# Changes to a minibinder against a PaaI family thioesterase

The target is a PaaI family thioesterase from Novosphingopyxis.

Target sequence: MTRTIADNPWFDHRPDPDNPGWMTWNAKDNSRFNGFLGPVSIRGDDAEDAGWVRMTPEHKHSNFGDNVHGGTILGFIDVCLFAGSYALGIDLGGRAVTVELSTQFVGAAKVGVALDCRLESVRETGRLLFLRGMLMQRPTKDADYANVASFTAILRKGLPRT

Starting binder: HPKRKPPGEPINPEVFRMLVRALSSNAMARAAEEGIDGPSDAQLDRIIREIIHELGVDDDDSDEDIDALVRASIARIRAAQ

This is the structural model for those sequences.
């Protein structure tokens, strides 16, 4: 069944000129945490039944070893749960909340390289959404992805907006 | 492409593990909210079933699957002590 996605009054969502085929997902109020992550873009993938989310880490996102800080990774994953669900066409309703998040760090992420999340819905009930995802990087579109982190999450969906 | 479970099919093992993690953690938090120190298995059984109902897990799953979730969640709590 195709789900209707309501307009989000909090995020800009338009074609991303820096990432053809992607749409922006930038908080209109960029003074908060989402602004710290920088530009975020999303893309639906009907062929793979996946939602994709992208950010490009900057120096401010790094750790003392010049890789992306684990805290940035966790913060981005939290954003991916909501942005990626939107990309999947899933209506989270109002005030959806995370019930559980489990993350496995499997590789370092590099600053200056797009950090991509592939998100899948594992199960959906009337009140819950079960998600899994993988954060990955590749230096070019022709390269193989390297894994950065895997995760699973349970969201409690909010009240229907329509 | 909603990921609903076919009728009569057991809970997906990945979903089962995710639920057990969530239920065990939420049950201990709820026991603390109720002022229960060192909850008994009977108290945990009640609390976990309340949480299962609130989350809507029992809307889609058999009584046998719900019983398995409760048992596994209590076992996880006891293994952490």
């Amino acid at each position: 069944m195709t789900r209707t996605i309501a307009d989000n009054p909090w995020f800009d969502h338009r074609p991303d000129p820096d990432n053809p085929g992607w749409m922006t997902w930038n908080a209109k109020d960029n003074s908060r945490f989402n602004g710290f992550l920088g530009p975020v873009s999303i893309r639906g993938d009907d062929a793979e039944d996946a939602g994709w989310v992208r950010m490009t880490p900057e120096h401010k996102h790094s750790n003392f070893g010049d890789n992306v800080h684990g805290g940035t990774i966790l913060g981005f994953i939290d954003v991916c749960l909501f942005a990626g669900s939107y990309a999947l066409g899933i209506d989270l309703g109002g005030r959806a909340v995370t019930v559980e998040l489990s993350t496995q760090f499997v590789g370092a992420a590099k600053v200056g390289v797009a950090l991509d999340c592939r998100l899948e819905s594992v199960r959906e009930t009337g009140r819950l959404l079960f998600l899994r995802g993988m954060l990955m990087q590749r230096p070019t579109k022709d390269a193989d992805y390297a894994n950065v982190a895997s995760f699973t999450a349970i969201l409690r969906k909010g009240l229907p907006r329509t | 492409h909603p990921k609903r479970k076919p009728p009569g099919e057991p809970i997906n093992p990945e979903v089962f593990r995710m639920l057990v993690r969530a239920l065990s953690s939420n049950a201990m938090a709820r026991a603390a909210e109720e002022g229960i120190d060192g909850p008994s298995d009977a108290q945990l059984d009640r609390i976990i079933r309340e949480i299962i109902h609130e989350l809507g897990v029992d809307d889609d799953d058999s009584d046998e699957d719900i019983d398995a979730l409760v048992r596994a969640s209590i076992a996880r709590i006891r293994a952490a002590q």

All structures and outcomes here are computed predictions, not experimental measurements.

## Trial 1: K3S, E14Q, V15E, D60Y

The predicted affinity of this variant comes out far behind the starting design's, with no reliable pose. The changes remove binder Glu14's salt bridge to target Arg132 and put a charge where binder Val15 lay against target Arg123 and Phe130. Either could be costly, but neither is tested alone.

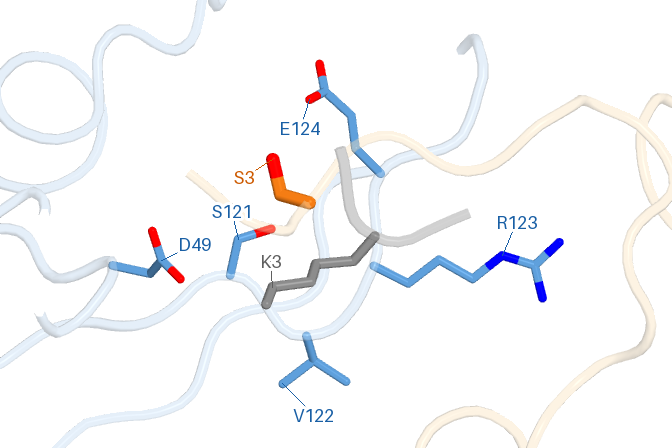
K3S near target Ser121, Val122 and Arg123, with the old side chain gray, the new one orange and target residues blue. In every panel, a dashed line is a polar contact in that particular model; some don't hold up in repeat predictions, and the text doesn't count them.

## Trial 2: P2S, N12D, N26H, D45E

Versus the starting design, this variant is predicted to bind better, and all four changes are kept. Binder Asn26 in helix 1 had no stable contact, whereas His26 rests against target Val99 and hydrogen-bonds to its backbone. Binder Ser2 grazes target Glu124, while Asp12 and Glu45 make no lasting contact. His26 is a plausible, unisolated source of the gain.

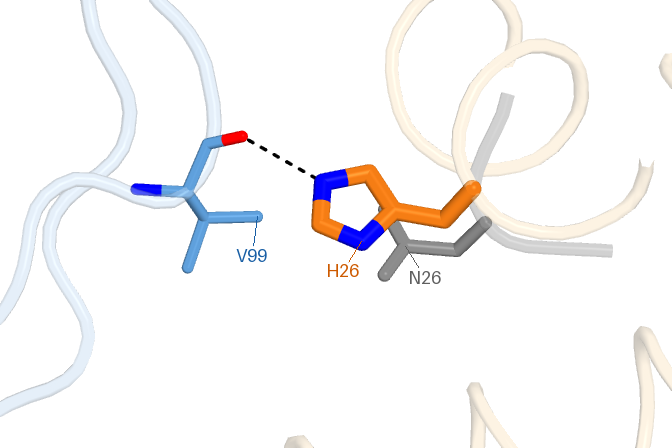
N26H beside target Val99.

## Trial 3: V15M, E54N, L55I, V57L

Predicted binding worsens sharply, and the binder cannot be placed with confidence. Previously, binder Glu54 in helix 2 made a backbone hydrogen bond with target Arg127, and binder Leu55 covered target Val99 and Leu128. Disturbing this region may matter, though the trial cannot separate the changes.

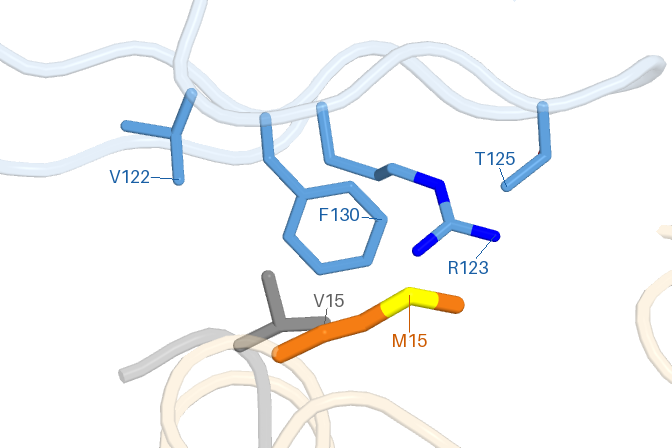
V15M with target Val122, Arg123, Thr125 and Phe130.

## Trial 4: R21L

Set against the best design so far, R21L comes out behind in predicted affinity. Binder Arg21 in helix 1 formed a salt bridge with target Glu100, hydrogen-bonded to Thr152 and touched Ser102. Leucine keeps only a packing contact with Glu100, suggesting that this polar patch needs a long side chain that donates hydrogen bonds.

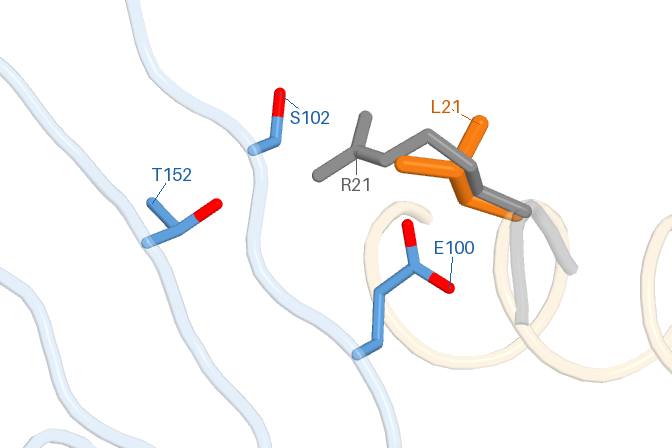
R21L with target Glu100, Ser102 and Thr152.

## Trial 5: S2N, E14N, M18Q, D59S

This variant is predicted to bind far worse and has no dependable pose. Binder Met18 sat among target Phe130, Thr152, Ala153 and Ile154, a largely nonpolar surface that probably suits glutamine poorly. Binder Glu14 and Asp59 also give up the charges that paired with target Arg132 and Arg127, so the cause is ambiguous.

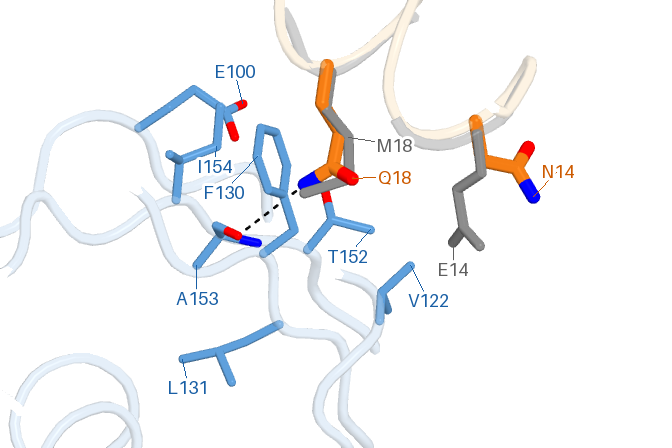
M18Q and E14N near target Val122, Phe130, Thr152 and Ile154.

## Trial 6: R4H, M18V, A22H, D59Y

Modelled binding is again much worse, without a reliable pose. Valine at binder position 18 is hydrophobic but may be too short to replace methionine against target Phe130 and Ile154. The variant also enlarges binder Ala22 beside target Glu100 and removes the acid that paired with target Arg127.

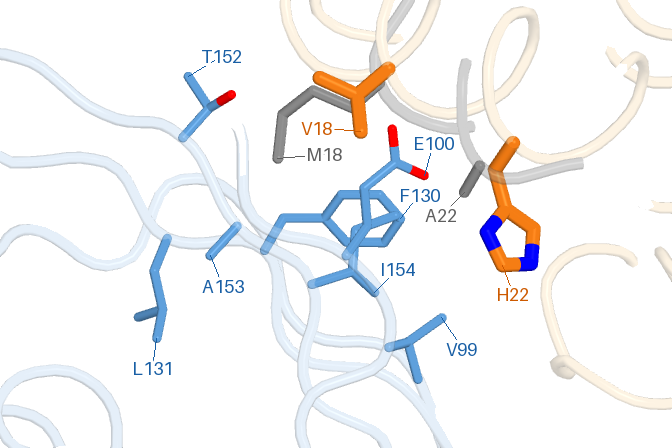
M18V and A22H near target Val99, Glu100, Phe130 and Ile154.

## Trial 7: D61E

The D61E variant comes out ahead in predicted affinity and becomes the best design so far. This binder loop residue forms a salt bridge with target Arg123 both before and after. The longer glutamate may reach more comfortably, but the contacts alone do not explain the gain.

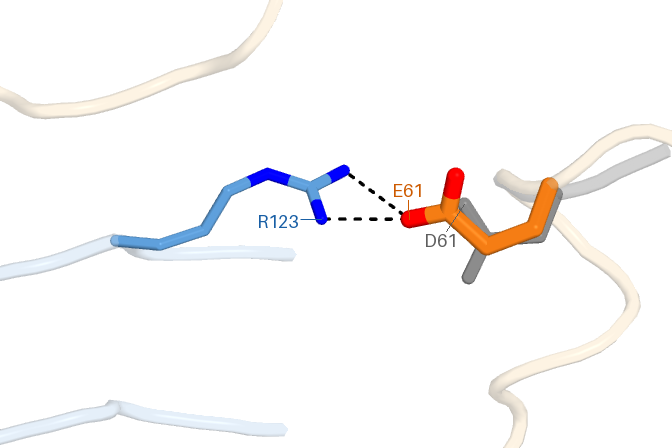
D61E beside target Arg123.

## Trial 8: K5Y, L19M, A22H, E61I

Versus the best design so far, this variant is predicted to bind worse. Binder Tyr5 and Met19 preserve contacts with target Arg123 and Phe130, respectively, and His22 adds a hydrogen bond to target Glu100. However, binder Ile61 cannot form the salt bridge to Arg123, and His26 loses its hydrogen bond to target Val99. Such losses may outweigh the additions.

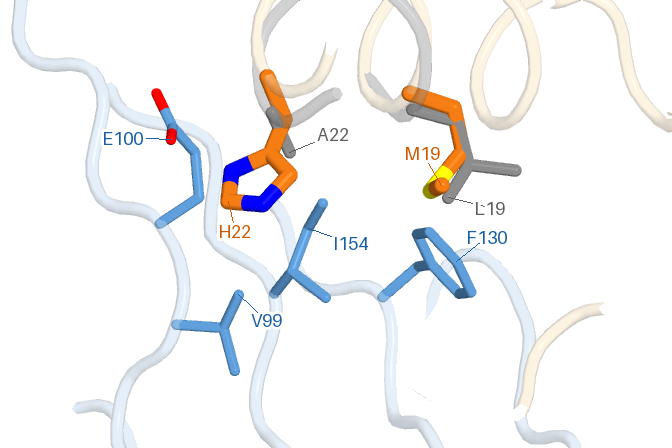
A22H and L19M with target Val99, Glu100, Phe130 and Ile154.

## Trial 9: R4F, L19A, H26Y, G56D

Predicted binding falls steeply, and no trustworthy pose emerges. Alanine at binder position 19 offers little of the surface that leucine laid against target Phe130, and Tyr26 replaces the histidine bonded to target Val99. Both are plausible liabilities, though neither is isolated.

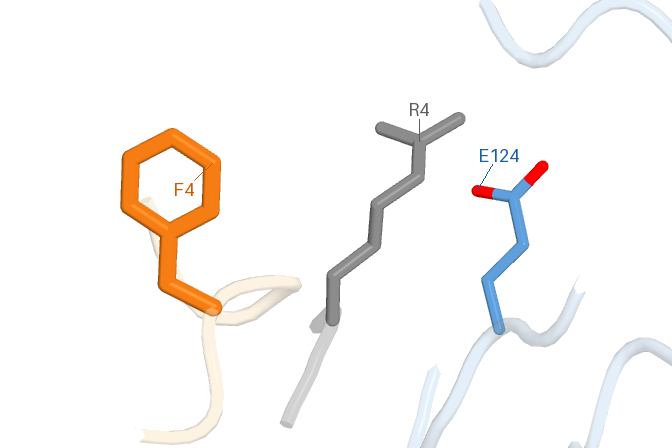
R4F beside target Glu124.

## Trial 10: V15W

The predicted affinity of V15W comes out about even, and valine stays. Binder Trp15 in helix 1 meets target Arg123 and Phe130, as valine did. Elsewhere, binder Asp60 gains hydrogen bonds to target Thr125 and Gly126, while Leu55 leaves target Leu128. The site appears to tolerate bulk without rewarding bulk alone.

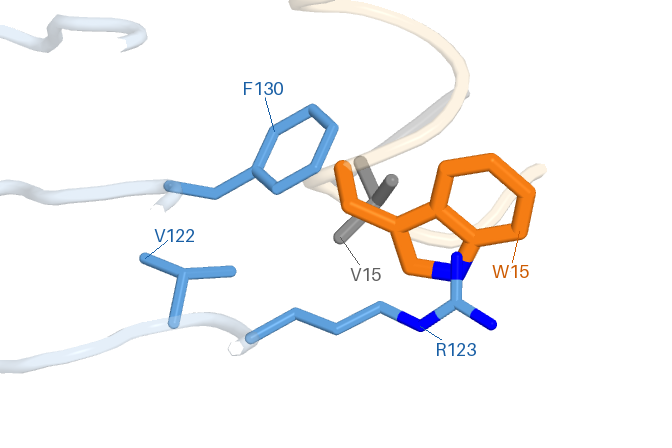
V15W with target Val122, Arg123 and Phe130.

## Trial 11: E14K, R21H, D59Q, E61D

This variant is predicted to bind far worse, with no reliable pose. Binder Lys14 puts a positive charge where glutamate paired with target Arg132, which is probably repulsive. The other changes shorten the residue bonded to target Thr152, neutralize the partner of target Arg127 and undo the favorable D61E.

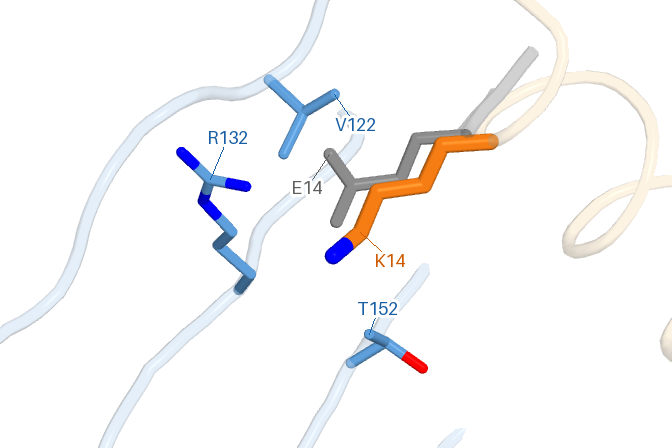
E14K with target Val122, Arg132 and Thr152.

## Trial 12: K3L

Modelled binding holds steady, and the change is not kept. Binder Lys3, in the N-terminal loop, formed a salt bridge with target Asp49 and touched Ser121, while leucine makes no persistent contact. These interactions seem to contribute little.

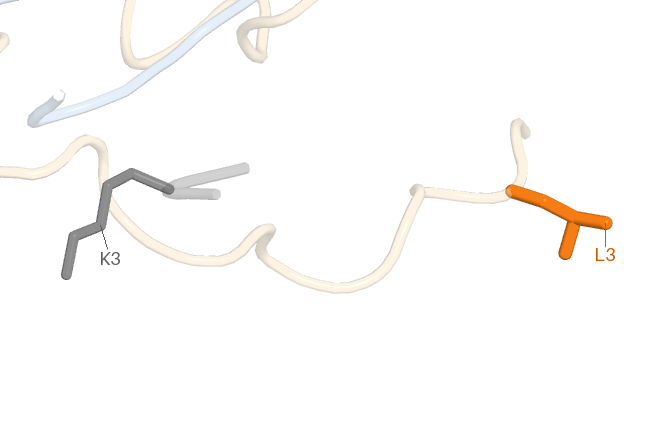
K3L, with the old binder laid onto the new pose and no target residue near enough to draw.

## Trial 13: V57I

Predicted affinity comes out roughly level, so binder Val57 remains. In this loop, valine only brushed target Leu128, and the larger isoleucine makes fuller contact. The extra hydrophobic packing brings no evident benefit.

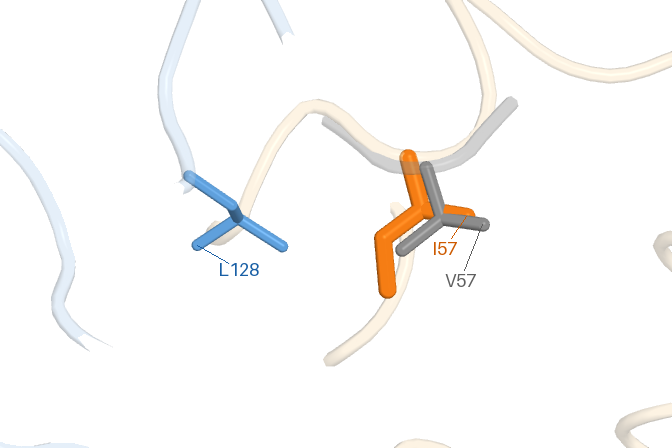
V57I beside target Leu128.

## Trial 14: H1K, V15I, A22G, L55V

Versus the best design so far, this variant is predicted to bind far worse. Binder Ile15 adds contact with target Val122, but Lys1 loses target Asp49, Gly22 scarcely reaches target Glu100, and Val55 no longer covers target Val99. Thinner packing may be responsible, and glycine could also destabilize helix 1.

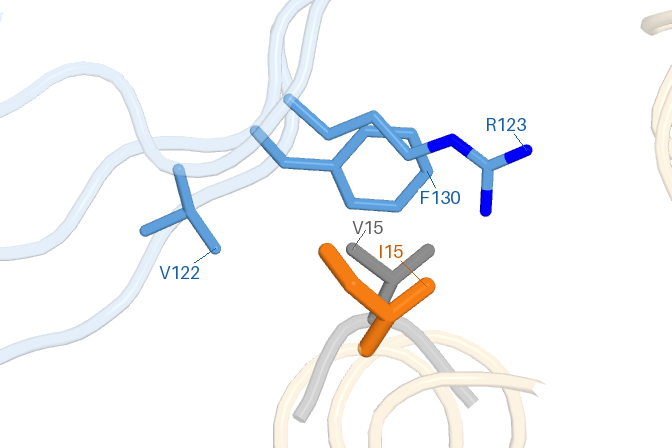
V15I with target Val122, Arg123 and Phe130.

## Trial 15: V15M

Predicted binding improves, and the change is kept. Binder Met15 retains valine's contacts with target Arg123 and Phe130 and extends to Thr125. Binder Lys5 gains a backbone hydrogen bond with target Glu124, and Asp12 forms a salt bridge with Arg123 as Glu61 loses its own. Methionine's flexible reach may fit better than short valine or rigid tryptophan. The loss in trial 3 therefore probably came from the accompanying changes or their combination with V15M.

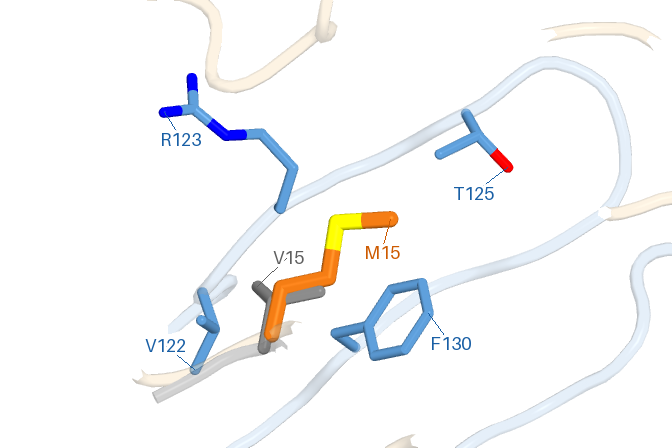
V15M with target Val122, Arg123, Thr125 and Phe130.

## The final design

The best design overall carries P2S, N12D, V15M, N26H, D45E and D61E. It is predicted to bind far better than the starting design, with a confidently modelled interface.

Final binder: HSKRKPPGEPIDPEMFRMLVRALSSHAMARAAEEGIDGPSDAQLERIIREIIHELGVDDDESDEDIDALVRASIARIRAAQ

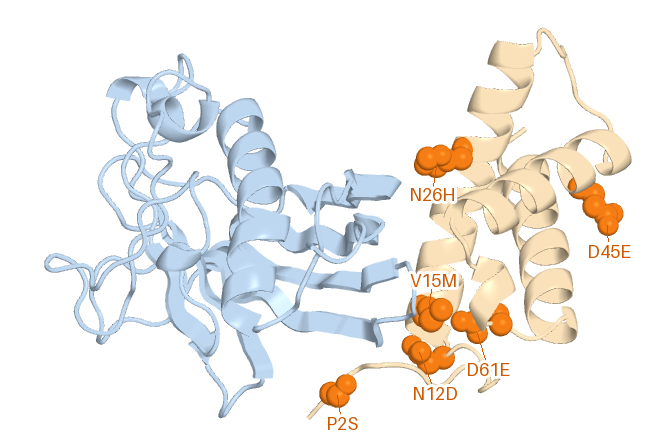
The final complex, with the target pale blue, the binder pale orange and side chains that differ from the start as orange spheres.

## What this target wants from a binder

The predictions favor hydrophobic side chains from helix 1 against the target's strands around Phe130. Binder Met15, Met18 and Leu19 fill this role, with small Ala22 beside target Glu100. Methionine is the best residue tested alone at position 15.

Around that core, they favor polar partners: binder Arg21 for target Thr152, Glu14 for target Arg132, and His26 for the backbone of target Val99, a residue that binder Leu55 also covers. Binder Lys3 and Lys5 pair through their backbones with target Glu124. Acids at binder positions 12 and 61 suit target Arg123, although only Asp12 bridges to it in the final model.

The clearest change to avoid is leucine at position 21. Variants that shrink or add polarity to the hydrophobic core, or remove acids facing target arginines, also fare poorly in the predictions, though these changes appear only in groups. The models show little preference for lysine over leucine at position 3, or for extra bulk at position 57.